Biochemist: Here is the target, an outer membrane lipoprotein-sorting protein from Verrucomicrobiota: MRFSGRAAPARLWRAFLLATLAGGLITPALWAQASRTTSRPPLISIGKPDPDDARKALEQLRRQGIAGNYYLELQVRIMPRRGAERFVLGRLWGGRNEIGPLTRVSLTPEDGAGGEQRLLIQNGRESGVWRWQPGRGPEQLGIETLLDPLIPDTELTAFDLQMPFVYWEQFTYEGLRRFRGRPAHVIELQPPPEFAARHPDIGGVRVHLDSQFNALVQTELLDRRGAVLKTLSLVDLKKVDDQWIPKTLDIRDERTRNKTRVSVTAAALGLEFAGPLFEPAQLAEAVRPPPEDRLTRIED

And here is the starting design, an 80-residue minibinder: MTKDELVDKADDFMDKFAEQGEPNEEEYQAFLKFFKAKAKELGVEITDEKAEKLKRLYEEYVKGHGSNDNPHKELDALLE

Folding the sequences together gives this model.
């Protein structure tokens, strides 16, 4: 991918959607080398940004992703500014229906605190998040709870896993900017009225969409003054079978500087799911990971 | 300025160069001078060994475009 990177873009959309683990960057070292090779002249265009360029990039982002049904195993590493690190085991089953991307996520803290929780996440032309916890659920989360930490005193939220802002209709296009040495569309997505009503302190989400790979490389949750409250960054990619998938994502609260790193530790692509694992009522039933011989283990 | 605020300034300095991934030696030396002065006001001497650790952290963080796990812990250790 790194120096064959011009061949990578077709698979990056699902790597950018955290709910489907869509994302799209080369390793930091490879990213640095590509930017030095290509970055001598400024890449920022002179003149008025054309909103149609942003619209087309967003439409392509919504169509791209991991083909078919897939499974990802995740390590969630919670790295507070102060105090001990914590770890959460994640399991994710992904697919798509006629509405859009659809994922089921299991999160199990290694210290046992709070027990397992499970999420079903629908994105697309309609959106929704359902949660199950032992003794509670399944229940649909209201918009007001999407920004609540899934694990107390951390920054990972259902909103981060869903990324509903990819489907928000209204945006301001700031144009192409250099981001980590590469040209990226800078797009500020505006919350729809129902979201704004429940989160009046949120001004929108700014995204950096790498123009070569059409890959979401960073998202920034903004307050009403445009200050960044939280940053989600794609750190690394991995090729599994003939698809690029996200390997490492960082989530940083910009006020506290607490960080959570989500890493893909195993993947299985091209799966067939028996039964209705993507139905909200099925969150109460455990789902087994794929057999070990179907898993590609991912190091680092 | 507190130790936490000084660490935040070091993090901001490193972030300034991480987008492009190109360390700048002249700007680093100016920042190191500032960092040493502020650490001294806090009762901490930045030895040559600590300065070399800071330089390594800076270059790794910048060349990695900000992908280091958690630079604050390494920065905190410099001020112990």
């Amino acid at each position: 991918m790194r120096f064959s990177g011009r061949a990578a873009p077709a698979r990056l959309w699902r790597a950018f959607l955290l709910a489907t683990l869509a994302g799209g960057l080369i390793t930091p070292a490879l990213w640095a080398q590509a930017s030095r090779t290509t970055s001598r002249p400024p890449l920022i265009s002179i003149g008025k940004p054309d909103p149609d360029d942003a619209r087309k990039a967003l439409e392509q982002l919504r169509r791209q992703g991991i083909a078919g049904n897939y499974y990802l195993e995740l390590q969630v590493r919670i790295m507070p500014r102060r105090g001990a690190e914590r770890f959460v085991l994640g399991r994710l089953w992904g697919g798509r229906n006629e509405i859009g991307p659809l994922t089921r996520v299991s999160l199990t803290p290694e210290d046992g605190a709070g027990g397992e929780q499970r999420l079903l996440i629908q994105n697309g032309r309609e959106s929704g998040v359902w949660r199950w916890q032992p003794g509670r659920g399944p229940e649909q989360l209201g918009i007001e709870t999407l920004l609540d930490p899934l694990i107390p005193d951390t920054e990972l939220t259902a909103f981060d896993l869903q990324m509903p802002f990819v489907y928000w209709e209204q945006f301001t296009y700031e144009g192409l900017r250099r981001f980590r040495g590469r040209p990226a569309h800078v797009i500020e997505l505006q919350p729809p009225p129902e979201f704004a009503a429940r989160h009046p302190d949120i001004g929108g989400v700014r995204v950096h969409l790498d123009s070569q790979f059409n890959a979401l490389v960073q998202t920034e949750l903004l307050d009403r003054r445009g200050a960044v409250l939280k940053t989600l960054s794609l750190v690394d990619l991995k090729k599994v079978d003939d698809q690029w998938i996200p390997k490492t994502l960082d989530i940083r609260d910009e006020r506290t500087r607490n960080k959570t790193r989500v890493s893909v530790t195993a993947a299985a692509l091209g799966l067939e799911f028996a039964g209705p694992l993507f139905e909200p009522a099925q969150l109460a039933e455990a789902v087994r990971p794929p057999p070990e011989d179907r898993l590609t283990r991912i190091e680092d | 300025m507190t130790k936490d605020e000084l660490v935040d300034k070091a993090d901001d300095f490193m972030d300034k160069f991480a987008e492009q991934g190109e360390p700048n030696e002249e700007e680093y030396q100016a920042f190191l001078k500032f960092f040493k002065a502020k650490a001294k006001e806090l009762g901490v001497e930045i030895t040559d060994e600590k300065a070399e650790k800071l330089k390594r952290l800076y270059e790794e963080y910048v060349k990695g475009h900000g992908s280091n796990d958690n630079p604050h812990k390494e920065l905190d250790a410099l001020l112990e």

What does the site look like?

Structural biologist: All the structures and binding effects we discuss are computed, not measured. The site is rich in arginine. Aspartates on the binder's first helix face target Arg81, Arg82, Arg252 and Arg257. A binder loop runs along target Lys259 and Arg261, and the binder's fourth helix also reaches Arg81 and Arg82.

Biochemist: Let's compare each step with the parent sequence, the best binder so far. What does Lys16Tyr do in helix 1?

Structural biologist: It comes out ahead in the prediction and is kept. The lysine has no lasting contact, whereas tyrosine rests against target Ile26 and Leu30, a nonpolar patch that probably suits its ring. The binder also shifts, so its Gln20 forms a backbone hydrogen bond with target Gly181 and its Glu22 pairs with target Arg178.

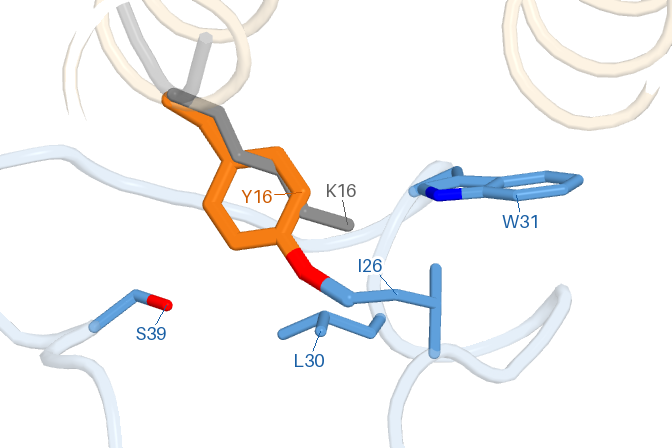
Lys16Tyr, with the old side chain in gray overlaid on the new pose, the new one in orange, and target Ile26, Leu30, Trp31 and Ser39 in blue. Here and below, any dashes link polar atoms that lie close in one sampled model; the text follows the consensus of the predictions, so the two can differ.

Biochemist: What about Asn24Asp in a loop, with Val62Ile in helix 3?

Structural biologist: The prediction is about level, so the parent sequence stays. Neither position holds onto the target before or after, although the binder moves and loses those Gln20 and Glu22 interactions.

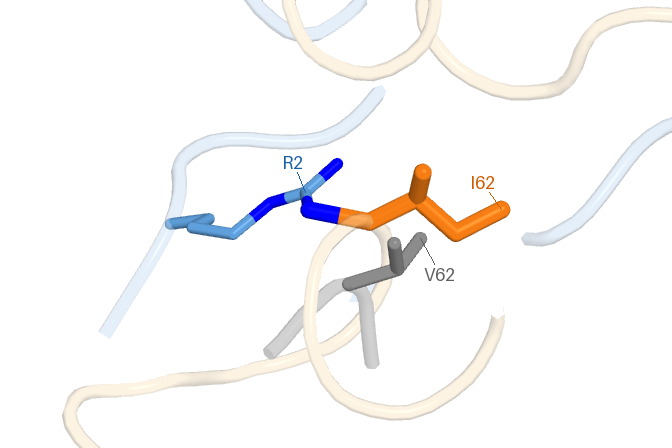
Val62Ile, shown with target Arg2.

Biochemist: And Asp15Gln in helix 1, with Glu26Lys in helix 2?

Structural biologist: The modelled interaction gets much stronger, and both mutations carry forward. Binder Asp15 touches target Arg36 and forms a salt bridge with Arg252; glutamine simply lies against Arg252. Position 26 has no steady contact either way. In the shifted pose, binder Asp4 engages target Arg81 and binder Glu19 pairs with target Arg40. That rearrangement may outweigh the lost salt bridge, but neither mutation can be credited alone.

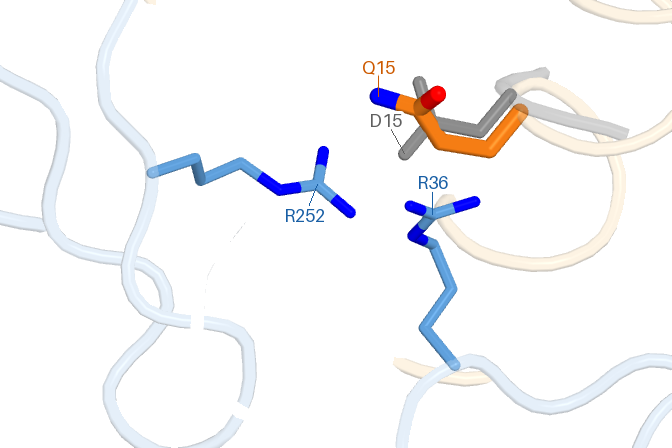
Asp15Gln beside target Arg36 and Arg252.

Biochemist: How do Phe34Trp in helix 2 and His65Gln in a loop fare?

Structural biologist: They come out behind in the prediction and are dropped. Binder Phe34 leans on target Trp31, and binder His65 on target Arg180. Neither replacement keeps a steady contact, and the pose changes, so either loss could contribute.

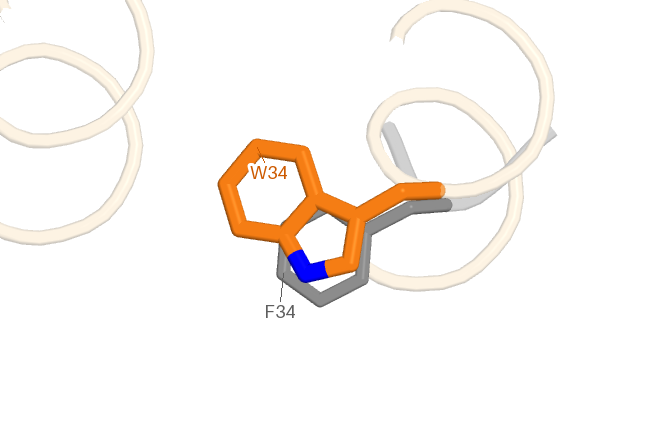
Phe34Trp, with no target residue close enough to draw.

Biochemist: Next, Phe13Met in helix 1 with His72Asp in helix 4?

Structural biologist: The modelled interaction gets much weaker, so neither stays. Methionine loses the phenylalanine's contact with target Trp31. Aspartate remains against target Arg81 and Arg257 and even adds a salt bridge to Arg257. An extra charge pair apparently cannot make up for replacing these two rings.

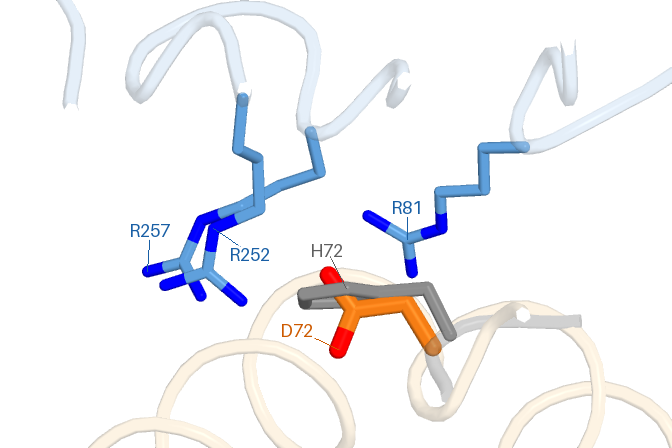
His72Asp near target Arg81, Arg252 and Arg257, with the old binder overlaid on the new pose.

Biochemist: What if His72Leu comes with the loop mutation Asn68Ile?

Structural biologist: There is little predicted change, and the parent sequence stands. Leucine touches the same target arginines as histidine. Binder position 68 trades its backbone hydrogen bond to target Lys259 for glancing contact with Lys259 and Arg261.

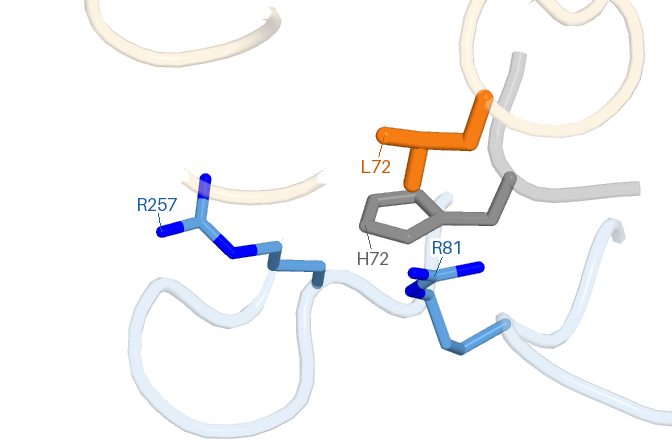
His72Leu against target Arg81 and Arg257.

Biochemist: And Phe31Lys in helix 2, with Asn70Tyr in the loop?

Structural biologist: That pair falls far behind in the prediction and is discarded. In the parent sequence, Phe31 sits against target Trp31, and Asn70 hydrogen-bonds to the backbone of target Pro80. The variant cannot be placed reliably, so its contacts are unknown. Putting a charge into an aromatic contact is one plausible cost.

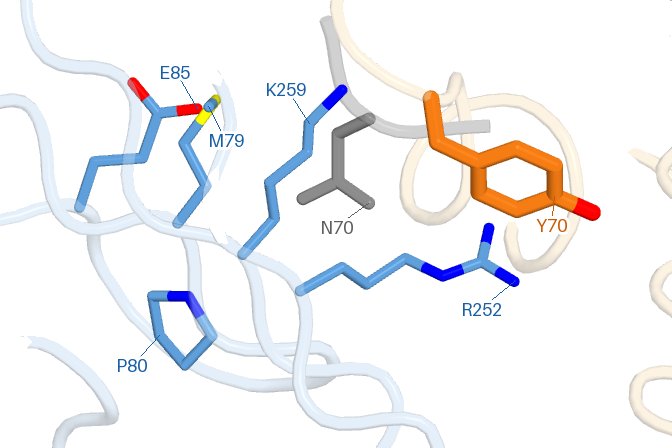
Asn70Tyr overlaid on the earlier pose, near target Met79, Pro80 and Glu85.

Biochemist: What does Tyr16Arg do?

Structural biologist: The modelled interaction gets weaker, so tyrosine stays. Its contact with target Leu30 gives way to an arginine that only grazes Ser39, and binder Glu19 loses its salt bridge to target Arg40. With lysine and arginine both trailing tyrosine, this position seems to prefer a ring to a flexible positive side chain.

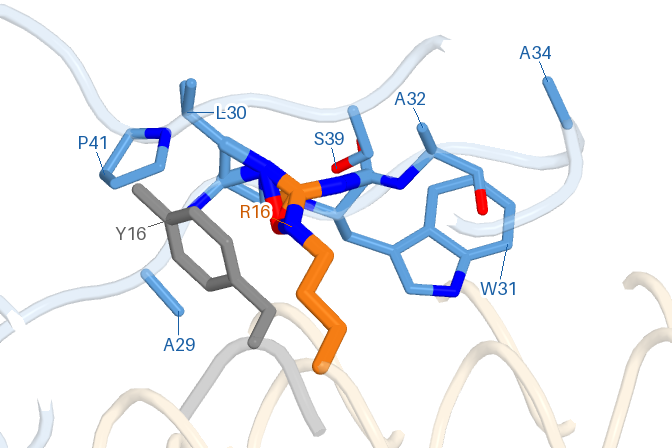
Tyr16Arg among target residues including Leu30, Trp31 and Ser39.

Biochemist: How about Asp8Asn and Lys9Ser, neighbours in helix 1?

Structural biologist: They come out ahead in the prediction and join the parent sequence. Asparagine gives up salt bridges to target Arg81 and Arg257, but hydrogen-bonds to the former and still lies against the latter. Serine settles against target Trp31, which lysine hardly reaches, and binder Asp12 gains a salt bridge to target Arg40. A smaller residue may fit better beside the tryptophan, though this step cannot separate the two mutations.

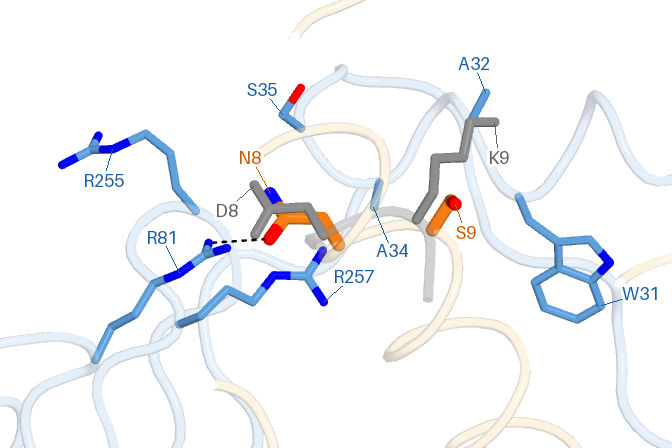
Asp8Asn and Lys9Ser, with target residues including Trp31, Arg81 and Arg257.

Biochemist: What happens with Gln15Gly, plus Asp76Ile in helix 4?

Structural biologist: The modelled interaction weakens sharply, and both are set aside. Binder Gln15 only brushes target Arg40, Gln218 and Arg252, while binder Asp76 forms salt bridges with target Arg81 and Arg82. No dependable pose emerges for the variant. Isoleucine cannot make those bridges, and glycine may loosen the helix.

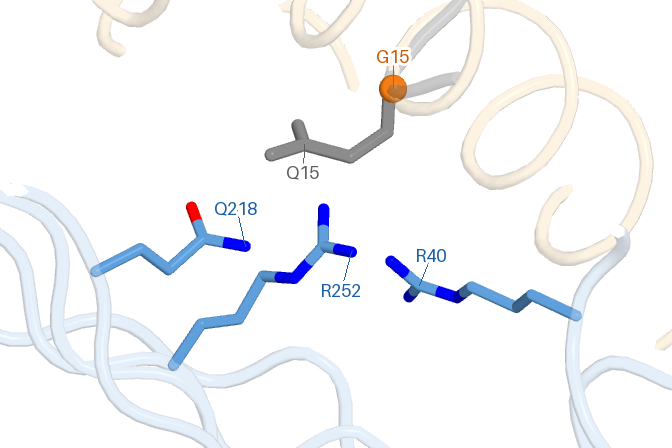
Gln15Gly overlaid on the earlier pose, with target Arg40, Gln218 and Arg252.

Biochemist: And His72Phe alone?

Structural biologist: It roughly ties in the prediction, so histidine remains. Both rings lie against target Arg81 and Arg257, which suggests that histidine's flat surface matters more here than its nitrogens.

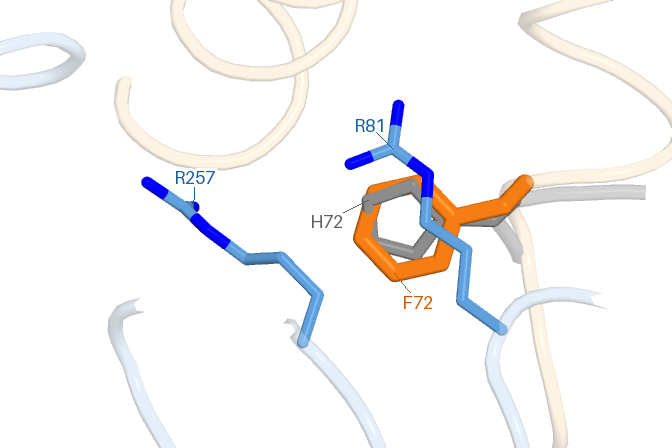
His72Phe beside target Arg81 and Arg257.

Biochemist: What about Gln20Thr, at the end of helix 1?

Structural biologist: It comes out far behind in the prediction and is not kept. Glutamine rests on target Leu43 and Ile44 while its backbone bonds to that of target Gly181. Threonine holds none of these, and the binder shifts. Its short, branched side chain may lack the reach or disturb the local backbone.

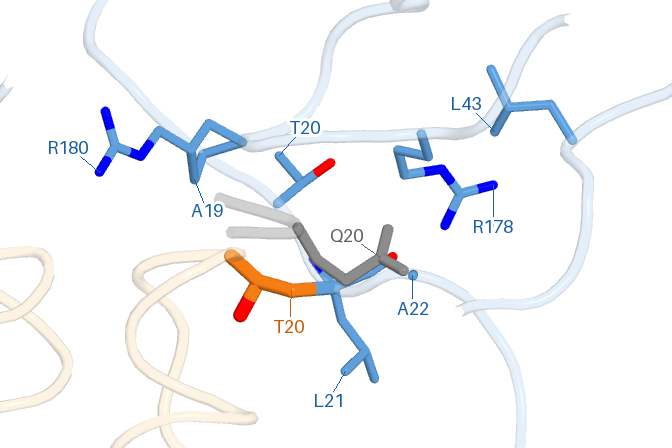
Gln20Thr, with target residues including Leu43, Arg178 and Arg180.

Biochemist: Then Gly64Asn in helix 3, with Asn68Val?

Structural biologist: The modelled interaction gets stronger, and both are adopted. Position 64 has no steady contact either way, and valine preserves the backbone hydrogen bond to target Lys259. Nearby, binder Ser67 gains contact with target Val235 and a hydrogen bond to Asp250, although binder Asp69 and Asn70 each lose a hydrogen bond. The pair may help indirectly by reseating the loop.

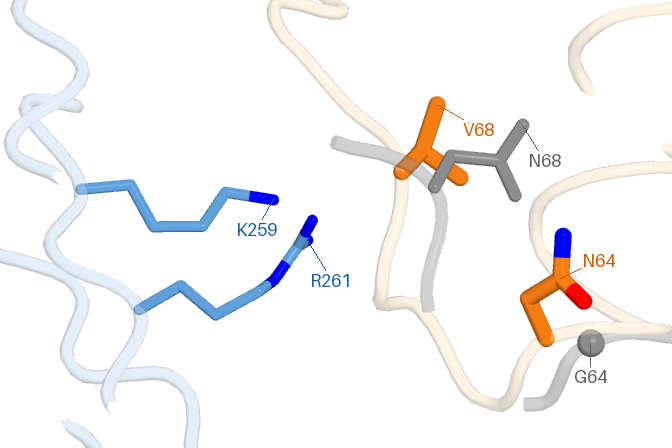
Asn68Val and Gly64Asn, with target Lys259 and Arg261.

Biochemist: What does Gly21Gln do in the loop after helix 1?

Structural biologist: It lands far behind in the prediction, so glycine stays. Glycine just skims target Arg180 and Gly181. Glutamine reaches target Ser4, Gly5, Arg6 and Arg180, but the binder moves, losing interactions with target Trp31, Ala32 and Ser35. This turn probably needs glycine's small size or flexibility.

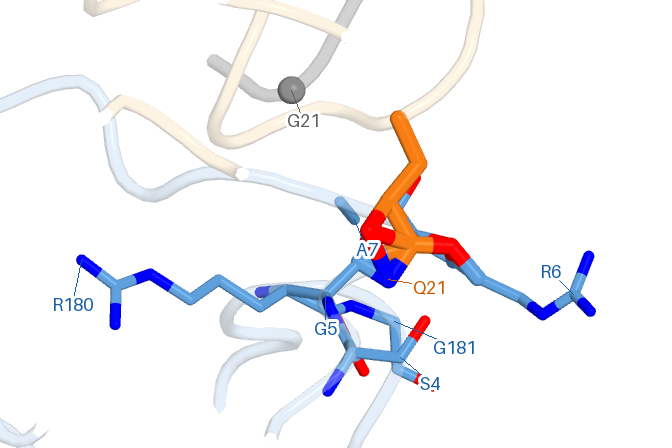
Gly21Gln near target Ser4, Gly5, Arg6 and Arg180.

Biochemist: And Glu19Gln in helix 1, together with Asp76Tyr?

Structural biologist: The modelled interaction becomes much weaker, and both acids are retained. Glutamine keeps the contacts with target Phe179 and Arg180, but loses the Arg40 salt bridge, the Gln218 hydrogen bond and the Leu43 contact. Tyrosine offers target Arg81 and Arg82 hydrogen bonds in place of salt bridges. Charge likely matters at one or both positions.

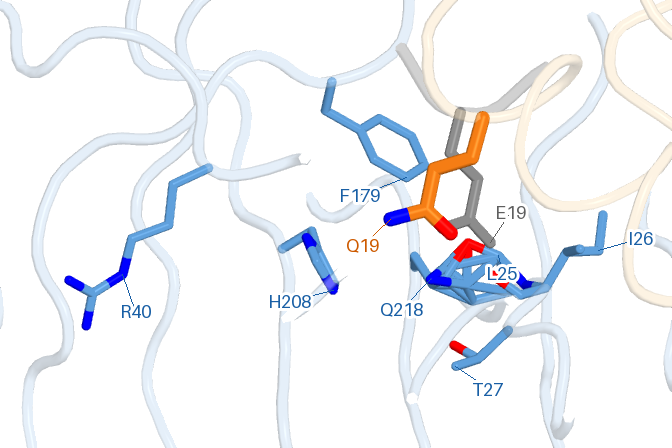
Glu19Gln, with target residues including Arg40, Phe179 and Gln218.

Biochemist: How does His72Gln fare?

Structural biologist: It comes out far behind in the prediction and is dropped. Glutamine still touches target Arg81 and Arg257, so the local contacts don't explain it. The pose does shift, costing binder Asp12 interactions with target Ser35 and Arg40. Since phenylalanine is tolerated, a flexible polar side chain may brace this spot less well than a ring.

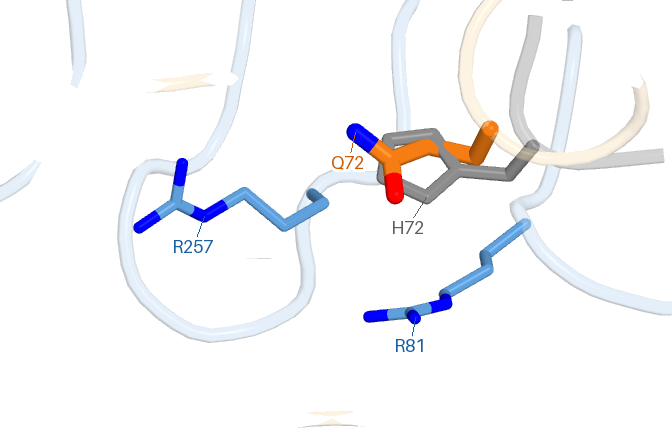
His72Gln next to target Arg81 and Arg257.

Biochemist: What about Ser9Ile with His72Leu?

Structural biologist: The modelled interaction gets weaker, leaving the parent sequence unchanged. Isoleucine loses serine's contact with target Trp31 and only grazes Ala32, while leucine keeps histidine's arginine partners. His72Leu also appears in a level step, so suspicion falls on the bulkier residue at position 9, without proof.

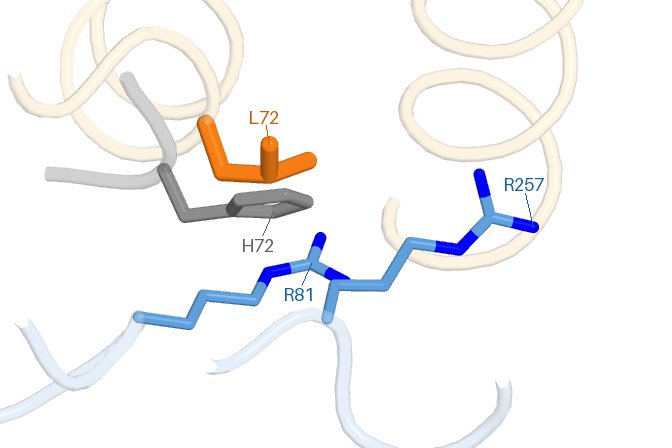
His72Leu, shown with target Arg81 and Arg257.

Biochemist: Which design is best overall?

Structural biologist: The one carrying Asp8Asn, Lys9Ser, Asp15Gln, Lys16Tyr, Glu26Lys, Gly64Asn and Asn68Val. It comes out far ahead of the start in the prediction, with a confidently modelled interface. Its sequence is: MTKDELVNSADDFMQYFAEQGEPNEKEYQAFLKFFKAKAKELGVEITDEKAEKLKRLYEEYVKNHGSVDNPHKELDALLE

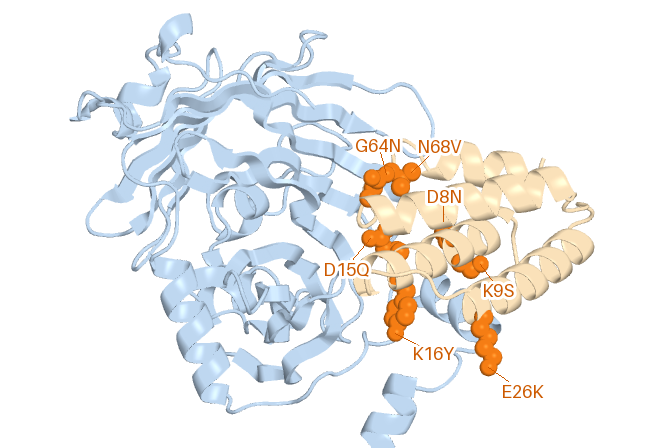
The final complex, with the target in pale blue, the binder in pale orange and side chains that differ from the start as orange spheres.

Biochemist: So what does this target want from a binder?

Structural biologist: The predictions favor well-placed acids: binder Asp4, Asp11, Asp12, Glu19, Glu22, Asp69 and Asp76 all pair with target arginines. Not every arginine-facing position needs one, since neutral amides serve at 8 and 15.

They also favor aromatic packing, with binder Phe13, Tyr16 and Phe31 around target Trp31, and binder Phe34 on target Pro28 and Ala29. Elsewhere on the binder, they favor a small residue at 9, Gln20 followed by Gly21, and a ring at 72, where leucine may also be tolerated. The loop bearing binder Ser67 and Val68 supplies hydrogen bonds to target Asp250, Lys259 and Arg261.

Single mutations argue against a positive charge at binder position 16, threonine at 20, and glutamine at 21 or 72. Paired mutations argue, less directly, against replacing the interface phenylalanines or neutralizing Glu19 and Asp76. A new local contact brings no assured predicted gain when the rest of the binder shifts away from its partners.